The target is a bacterial DUF4351 domain-containing protein.

Target sequence: MPSLAEKLIKQGEKMGEEKGKIEGKQELLIKSLRRKFNITPKEEKTIRSVTDEVKLDAAAEAVLDAKSKDEVLKLLGQ

Starting antibody Fv, numbered sequentially along each chain: VH: EVQLVQSGAEVKKPGASVKVSCKASGYTSDGSIDHWVRQAPGQGLEWIGGIILMVGYPYYRRKFQGRVTMTADTSTSTVYMELSSLRSEDTAVYYCARAVRGRGSRGFPFYYWGQGTLVTVSS VL: DVQVTQSPSSLSASVGDRVTITCRSSQSIRRLGLNIYLSWYLHKPGKAPQLLIYDTSNRASGVPDRFSGSGSGTDFTLTISSLQPEDFATYYCLQSSLLQQTFGQGTKVEIK

Structure prediction before any mutation:
Amino acid sequence: MPSLAEKLIKQGEKMGEEKGKIEGKQELLIKSLRRKFNITPKEEKTIRSVTDEVKLDAAAEAVLDAKSKDEVLKLLGQ
Amino acid sequence: EVQLVQSGAEVKKPGASVKVSCKASGYTSDGSIDHWVRQAPGQGLEWIGGIILMVGYPYYRRKFQGRVTMTADTSTSTVYMELSSLRSEDTAVYYCARAVRGRGSRGFPFYYWGQGTLVTVSS
Amino acid sequence: DVQVTQSPSSLSASVGDRVTITCRSSQSIRRLGLNIYLSWYLHKPGKAPQLLIYDTSNRASGVPDRFSGSGSGTDFTLTISSLQPEDFATYYCLQSSLLQQTFGQGTKVEIK
């Protein structure tokens, strides 16, 4: 119970924080694309499947100056 | 043609919070971003964070994470920055700035600036 | 974290001099296909900052021709071709992306 259980709890907390950060970036990207271009539920599912933070950041940066949703979606590599 | 008008100077004690407002007048384009930048005495410009107005999404420099909150009220064309747990080193002039698309570029430079708000933190 | 370093920290010059200020980023602005931008601002005491140059070399509306910007990768310059009395100010570069804005520490230009 002592040090192994504490290690497992700490690892679970860190994984939850990292997962929440990625989900927050996916949600920002989805909200931005919806407001600017309207996106389909399939496109939303695609975005929610992307966990690469570099791709998510690049797409979120691009949406503000993009002229089409395809310009943004390309950056997700899908 | 956009004018940004900030709330007046504030004097606060350590441990308090301050909320500075920035009201936009004139034309506003979709997709603009409002930023907050400060300058402490004898120091350079320091970016605090921004808010993506389209969705009301704030993001902060790591140094300020946990002490700063940025919000937008689209009905009044006003954004707010609240800084909590104030310290003497938070004494600065606080600027709001509006980033809009630069002509011939995909970038969003800080084209419009408020007049600045002096926040003094002293015992 | 990206670091942006300006040089010099200060300089003294005479009216009519050519002034060059450099800005160096710890990371290339063309890395990983990201949209990263470099801009220049002028700041005088008691006044709001003023945009001079955006996207490396584009002059903002109303900015005189004597101001020009150049650079690529990690190294960028602001040039004032013939310094005027109103150009006394501190100059800042800014490296921008959507989620990160990093000012250089500033270059104070004083007239001799």

All structures and binding outcomes described here come from computation, and none has been measured.

What happens when VH R106D/F108G reverses a charge and removes a ring in CDR-H3? The variant is predicted to bind more weakly than the starting design, which remains the baseline. Before the change, VH F108 rests against target L64 and VH R106 grazes target D65. The variant cannot be placed reliably, but uncovering a leucine and bringing an acid near an aspartate are both plausible costs.

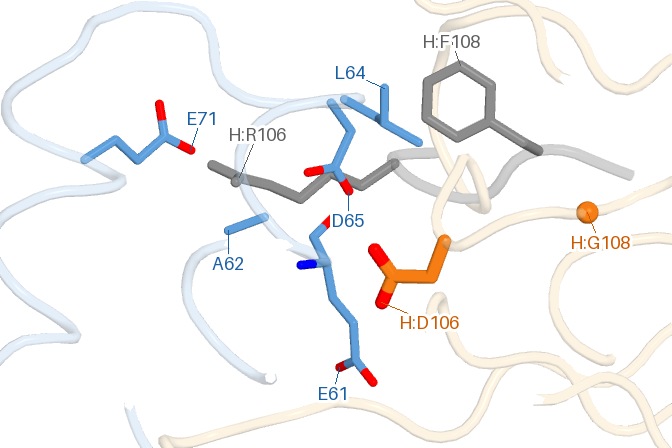
VH R106D/F108G is laid onto the baseline pose near target E61, L64 and D65, with old side chains gray, new ones orange and target residues blue. The close-ups each come from a single predicted structure, whose polar contacts are dashed; the text counts only contacts that most of the models share.

How about VH Y57M in CDR-H2 with VL L98K in CDR-L3? This variant is also predicted to bind more weakly. In the baseline, VH Y57 lies on target L28, and VL L98 on target A60 and E61. No trustworthy pose emerges, so there is no sign that the new lysine pairs with that glutamate.

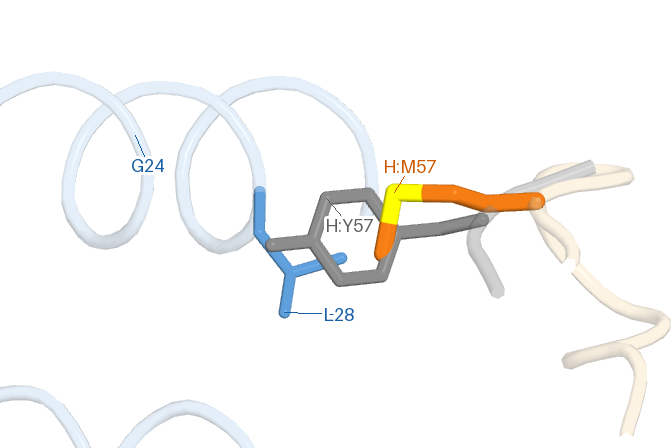
VH Y57M is shown beside target G24 and L28.

What follows from VH D30M/M54L, in CDR-H1 and CDR-H2? The variant is predicted to bind much more tightly and becomes the baseline. VH L54 keeps methionine's contacts with target S32 and R35, including the backbone hydrogen bond to R35, and also reaches target K36 and L64. VH M30 brushes target R35, where aspartate had no steady contact.

The pose shifts as well: VH F108 meets target E61, and VL N35 hydrogen-bonds to the backbone of target V54. A branched leucine may fit this helical surface better than a flexible methionine, though the two substitutions are not separated.

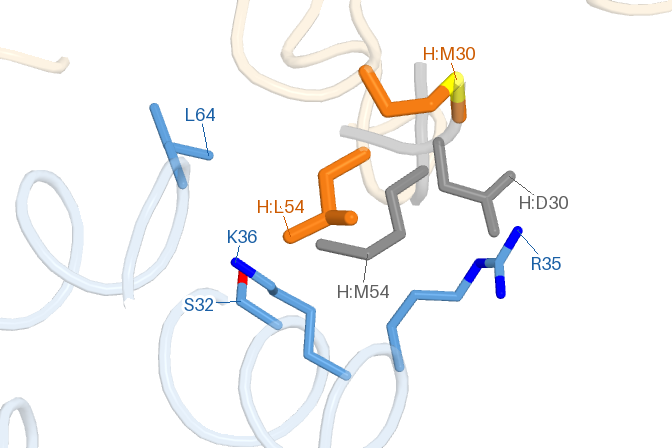
VH D30M/M54L appears with target S32, R35, K36 and L64.

What if VH L54M accompanies VL N35R in CDR-L1? The prediction is much weaker binding, with an uncertain pose. The variant gives up both the leucine and an asparagine that bonds to target V54 and lies against D57 and A58. Either loss could be responsible.

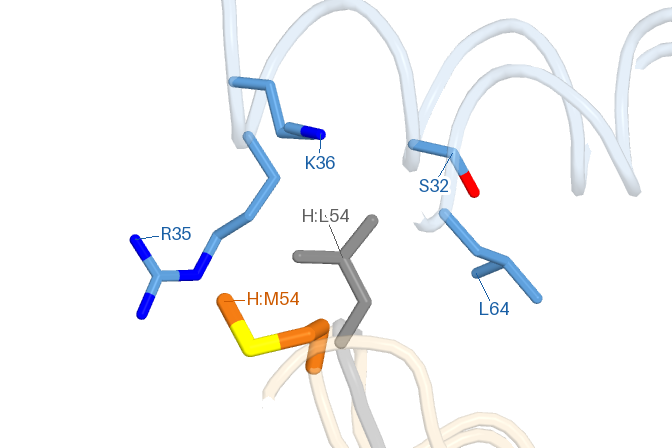
VH L54M is overlaid on the baseline pose near target S32, R35, K36 and L64.

How does CDR-L3 respond to VL S97R/L98F? This variant is predicted to bind far more weakly. VL S97 has no lasting target contact, while VL L98 sits against target A60 and E61. The larger side chains may crowd this spot, but there is no dependable structure to check.

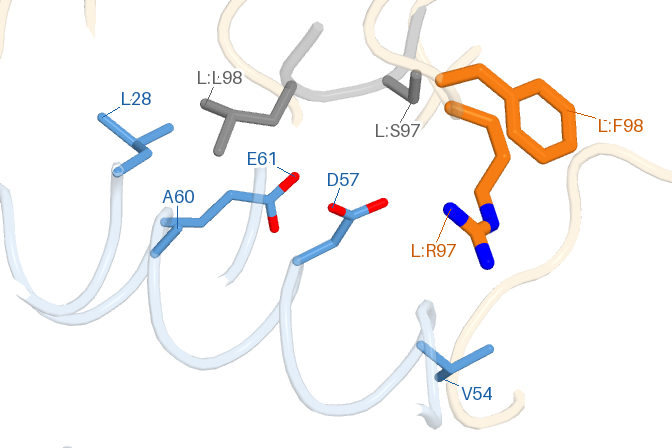
VL S97R/L98F is laid onto the baseline pose near target D57, A60 and E61.

What does VH G31M/I33V do in CDR-H1? Binding is predicted to weaken. VH M31 settles against target L64, which glycine only skimmed, but the shorter VH V33 loses isoleucine's hold on that same residue. VL N35 also trades its bond to target V54 for contact with E61. Covering target L64 from another position apparently does not compensate.

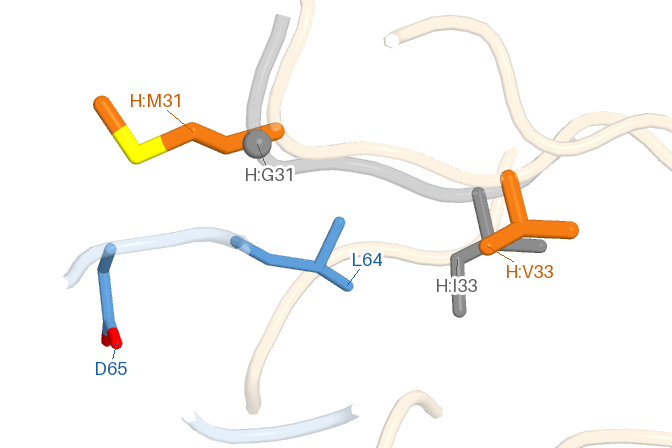
VH G31M/I33V is drawn with target L64 and D65.

And VH R106H with VL N35Q? Predicted binding is about the same, so the baseline stays. Histidine, like arginine, only grazes target E61. Glutamine keeps target A58 but loses D57 and the bond to V54, while VL Y37 gains contact with target E61, perhaps balancing the loss.

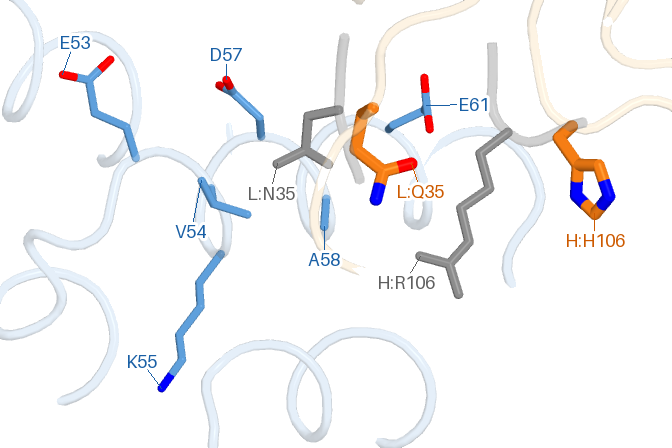
VL N35Q and VH R106H appear with target V54, D57, A58 and E61.

Where does VL I36T/L99F, in CDR-L1 and CDR-L3, lead? The variant is predicted to bind more tightly, and both substitutions carry forward. At VL 99, leucine reaches only target K25, whereas phenylalanine spans K25, L28 and D57. VL N35 switches its hydrogen bond from target V54 to E61. Neither residue at VL 36 makes steady contact, so the broad ring is the likelier contributor.

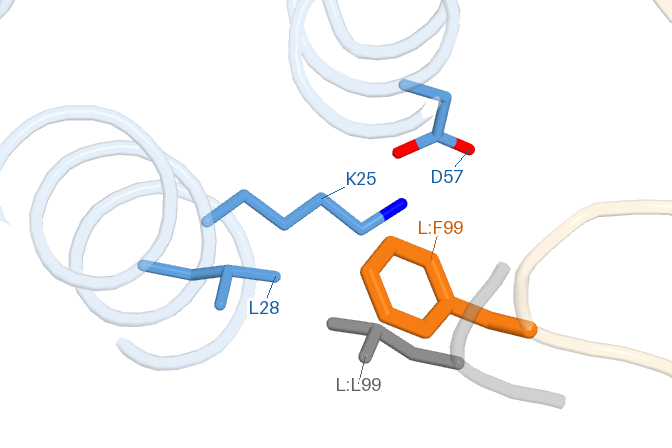
VL L99F is shown with target K25, L28 and D57.

What comes of VH I33W/L54E? Much weaker binding is predicted. Tryptophan loses isoleucine's contact with target L64, and glutamate retains only a light touch on target R35. The pose shifts, and VH R101 loses a hydrogen bond to the backbone of target E61. Although target R35 and K36 are positively charged, their long carbon stems may prefer a nonpolar neighbor.

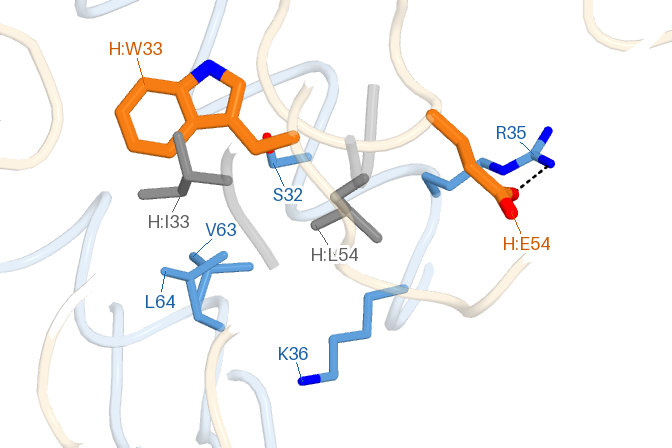
VH I33W/L54E is drawn near target S32, R35, K36 and L64.

How do two amides fare, VH L54Q and VL L98N? The variant is predicted to bind much more weakly. Glutamine preserves the backbone bond to target R35 but none of leucine's packing. Asparagine leaves target A60 and E61, merely brushing K25 and D57, and neighboring VL F99 loses target K25 and L28. Even uncharged polar groups seem poor replacements for these leucines.

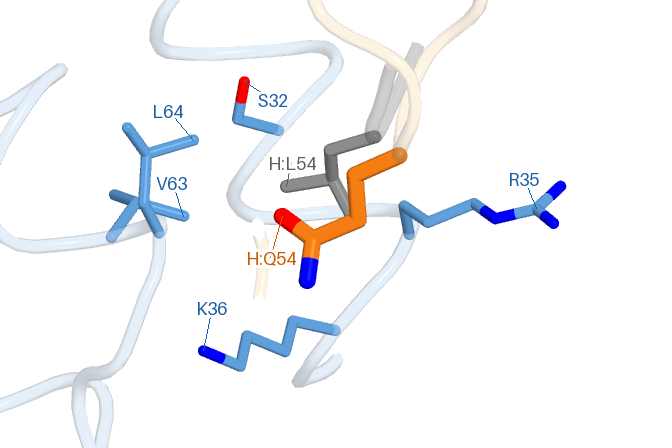
VH L54Q appears beside target S32, R35, K36 and L64.

What about VH V55L in CDR-H2 with VL L32Y in CDR-L1? Predicted binding is far weaker. In the baseline, VH V55 rests on target K31, and VL L32 just reaches target V54. Both side chains grow, but with the pose unresolved, crowding is only a guess.

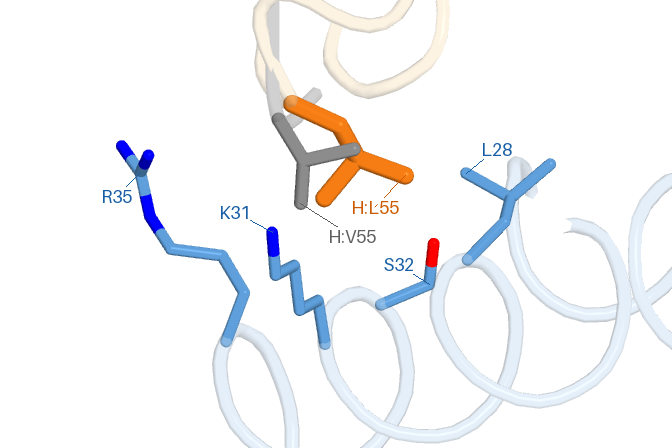
VH V55L is overlaid on the baseline pose near target L28, K31, S32 and R35.

What happens with two added aromatics, VH V55W and VL G33Y? This variant is predicted to bind far more weakly. Tryptophan leaves target K31 for L28 and L64, with hydrogen bonds to S32 and R35. Tyrosine meets target K25 and D57, where glycine only grazed V54. Yet the pose shifts, taking VH I52 and Y57 off target L28 and VH F108 off target E61. The new contacts seem worth less than those displaced.

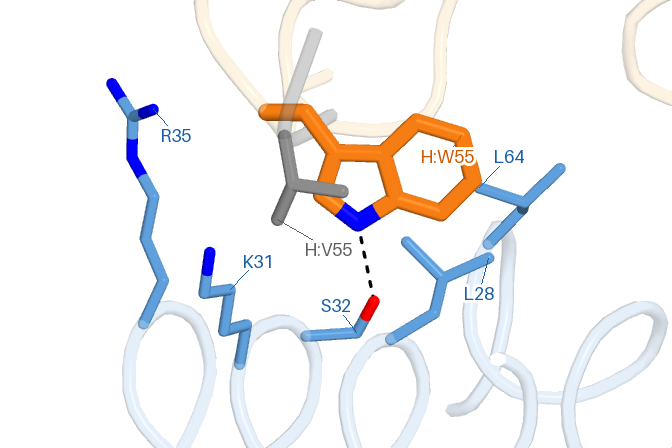
VH V55W is shown among target L28, K31, S32, R35 and L64.

How does VH I52Y in CDR-H2 combine with VL L98K? The result is much weaker predicted binding, without a reliable pose. VH I52 ordinarily covers target L28, and VL L98 covers target A60 and E61. Lysine at VL 98 has now appeared in two such setbacks, suggesting that a nearby acid does not guarantee a place for a positive charge.

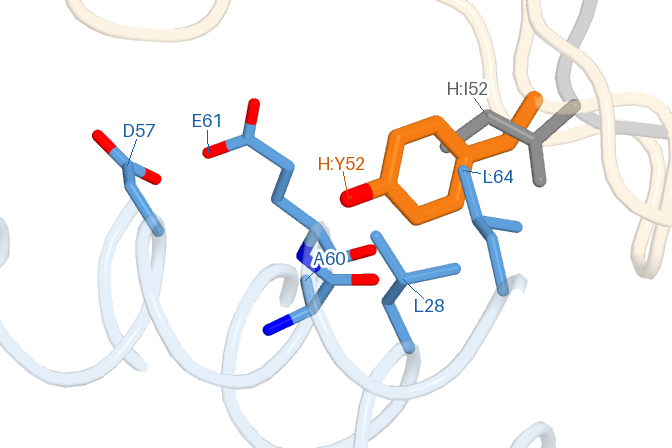
VH I52Y is drawn with target L28, A60, E61 and L64.

And VH G31W with VL L98Y? The variant is predicted to bind much more weakly, and its placement is uncertain. Tryptophan replaces a glycine at the edge of target L64, while tyrosine replaces the leucine over target A60 and E61. One or both sites may lack room for a ring.

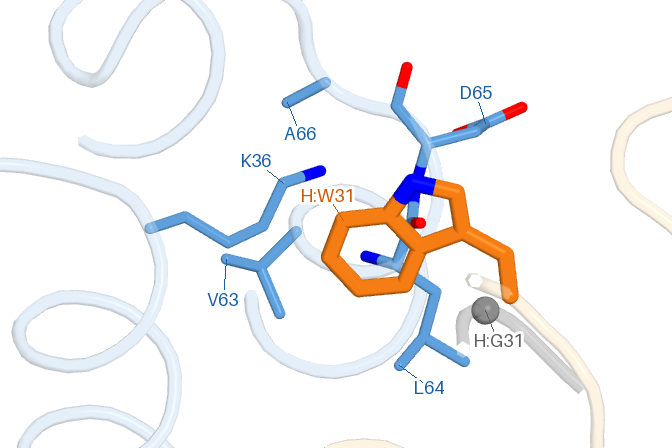
VH G31W is laid onto the baseline pose near target K36, V63, L64 and D65.

What is the effect of VH R106K with VL Q100L? The variant is predicted to bind more tightly and becomes the baseline. Lysine grazes target E61, where arginine had no steady contact, and neither residue at VL 100 engages the target. Around target E61, VL Y37 gains contact while VH R101 and VL N35 lose hydrogen bonds. These contacts do not clearly explain the gain.

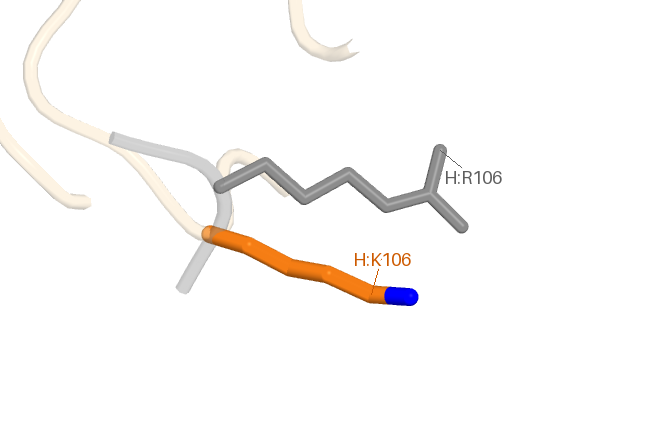
VH R106K is shown with no target residue close enough to draw.

What if VH L54M and VL F99L restore two starting residues? Binding is predicted to be much weaker. Methionine still meets target S32, R35 and K36, but loses L64 and the backbone bond to R35. VL L99 keeps target K25 and loses L28 and D57. Together, they suggest the value of side chains that span neighboring stretches of helix.

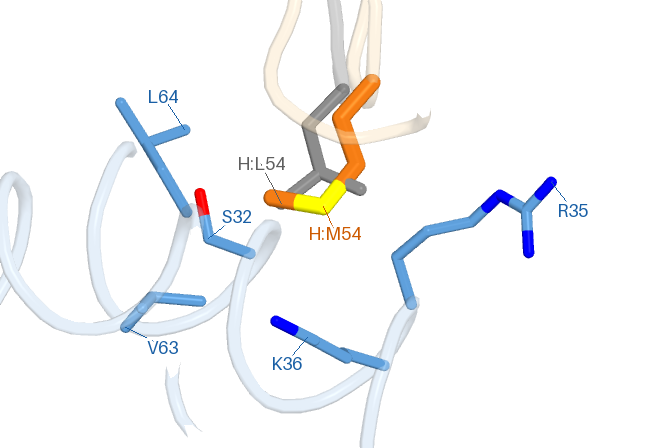
VH L54M appears with target S32, R35, K36 and L64.

What does VH M30D/S32A change in CDR-H1? Predicted binding is essentially unchanged, and the baseline is kept. Aspartate gives up methionine's faint contact with target R35, and neither residue at VH 32 holds the target. This suggests that the earlier gain from VH D30M/M54L owes more to the leucine.

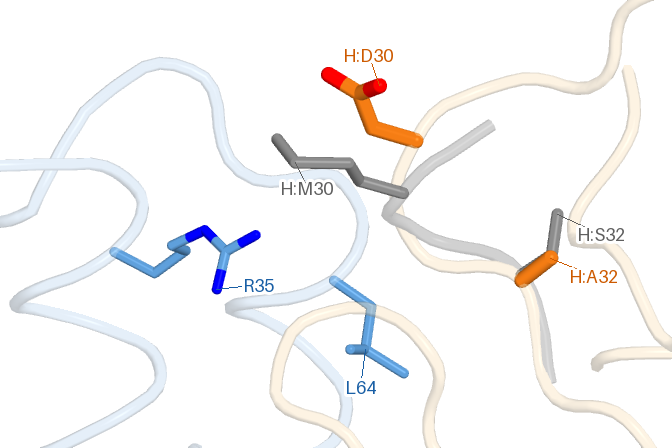
VH M30D/S32A is drawn near target R35 and L64.

The best design overall carries VH D30M/M54L/R106K and VL I36T/L99F/Q100L. Its interface is confidently modelled, and it is predicted to bind much more tightly than the start.

Final sequence: VH: EVQLVQSGAEVKKPGASVKVSCKASGYTSMGSIDHWVRQAPGQGLEWIGGIILLVGYPYYRRKFQGRVTMTADTSTSTVYMELSSLRSEDTAVYYCARAVRGRGSKGFPFYYWGQGTLVTVSS VL: DVQVTQSPSSLSASVGDRVTITCRSSQSIRRLGLNTYLSWYLHKPGKAPQLLIYDTSNRASGVPDRFSGSGSGTDFTLTISSLQPEDFATYYCLQSSLFLQTFGQGTKVEIK

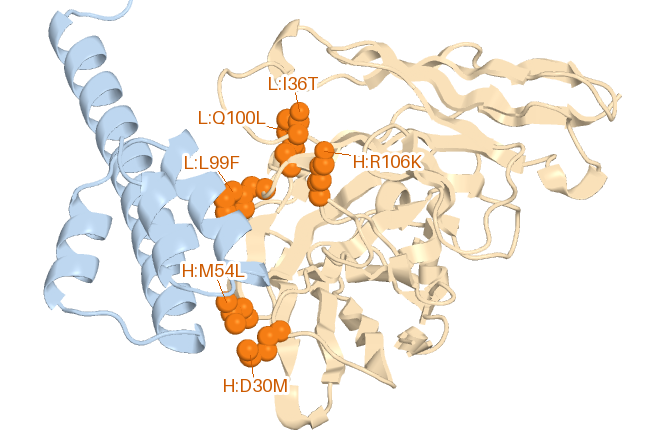
The final complex shows the target in pale blue and the binder in pale orange, with side chains that differ from the start as orange spheres.

What, then, does this target want? The predictions favor closely fitted nonpolar side chains across its helices. These include leucine at VH 54 against target S32, R35, K36 and L64, leucine at VL 98 over target A60 and E61, and phenylalanine at VL 99 across target K25, L28 and D57. VH I33 and F108 cover target L64, VH I52 and Y57 cover target L28, and the compact VH V55 meets target K31. Polar groups serve the acidic patch, where VH R101 forms salt bridges with target E61 and D65, and VL Y37 hydrogen-bonds to target E61.

The predictions disfavor polar replacements at VH 54, polar or aromatic ones at VL 98, extra bulk at VH 31, 52 or 55, and replacing VH I33, Y57 or F108 with the residues tried. Because every variant pairs two substitutions, each of these preferences remains an inference.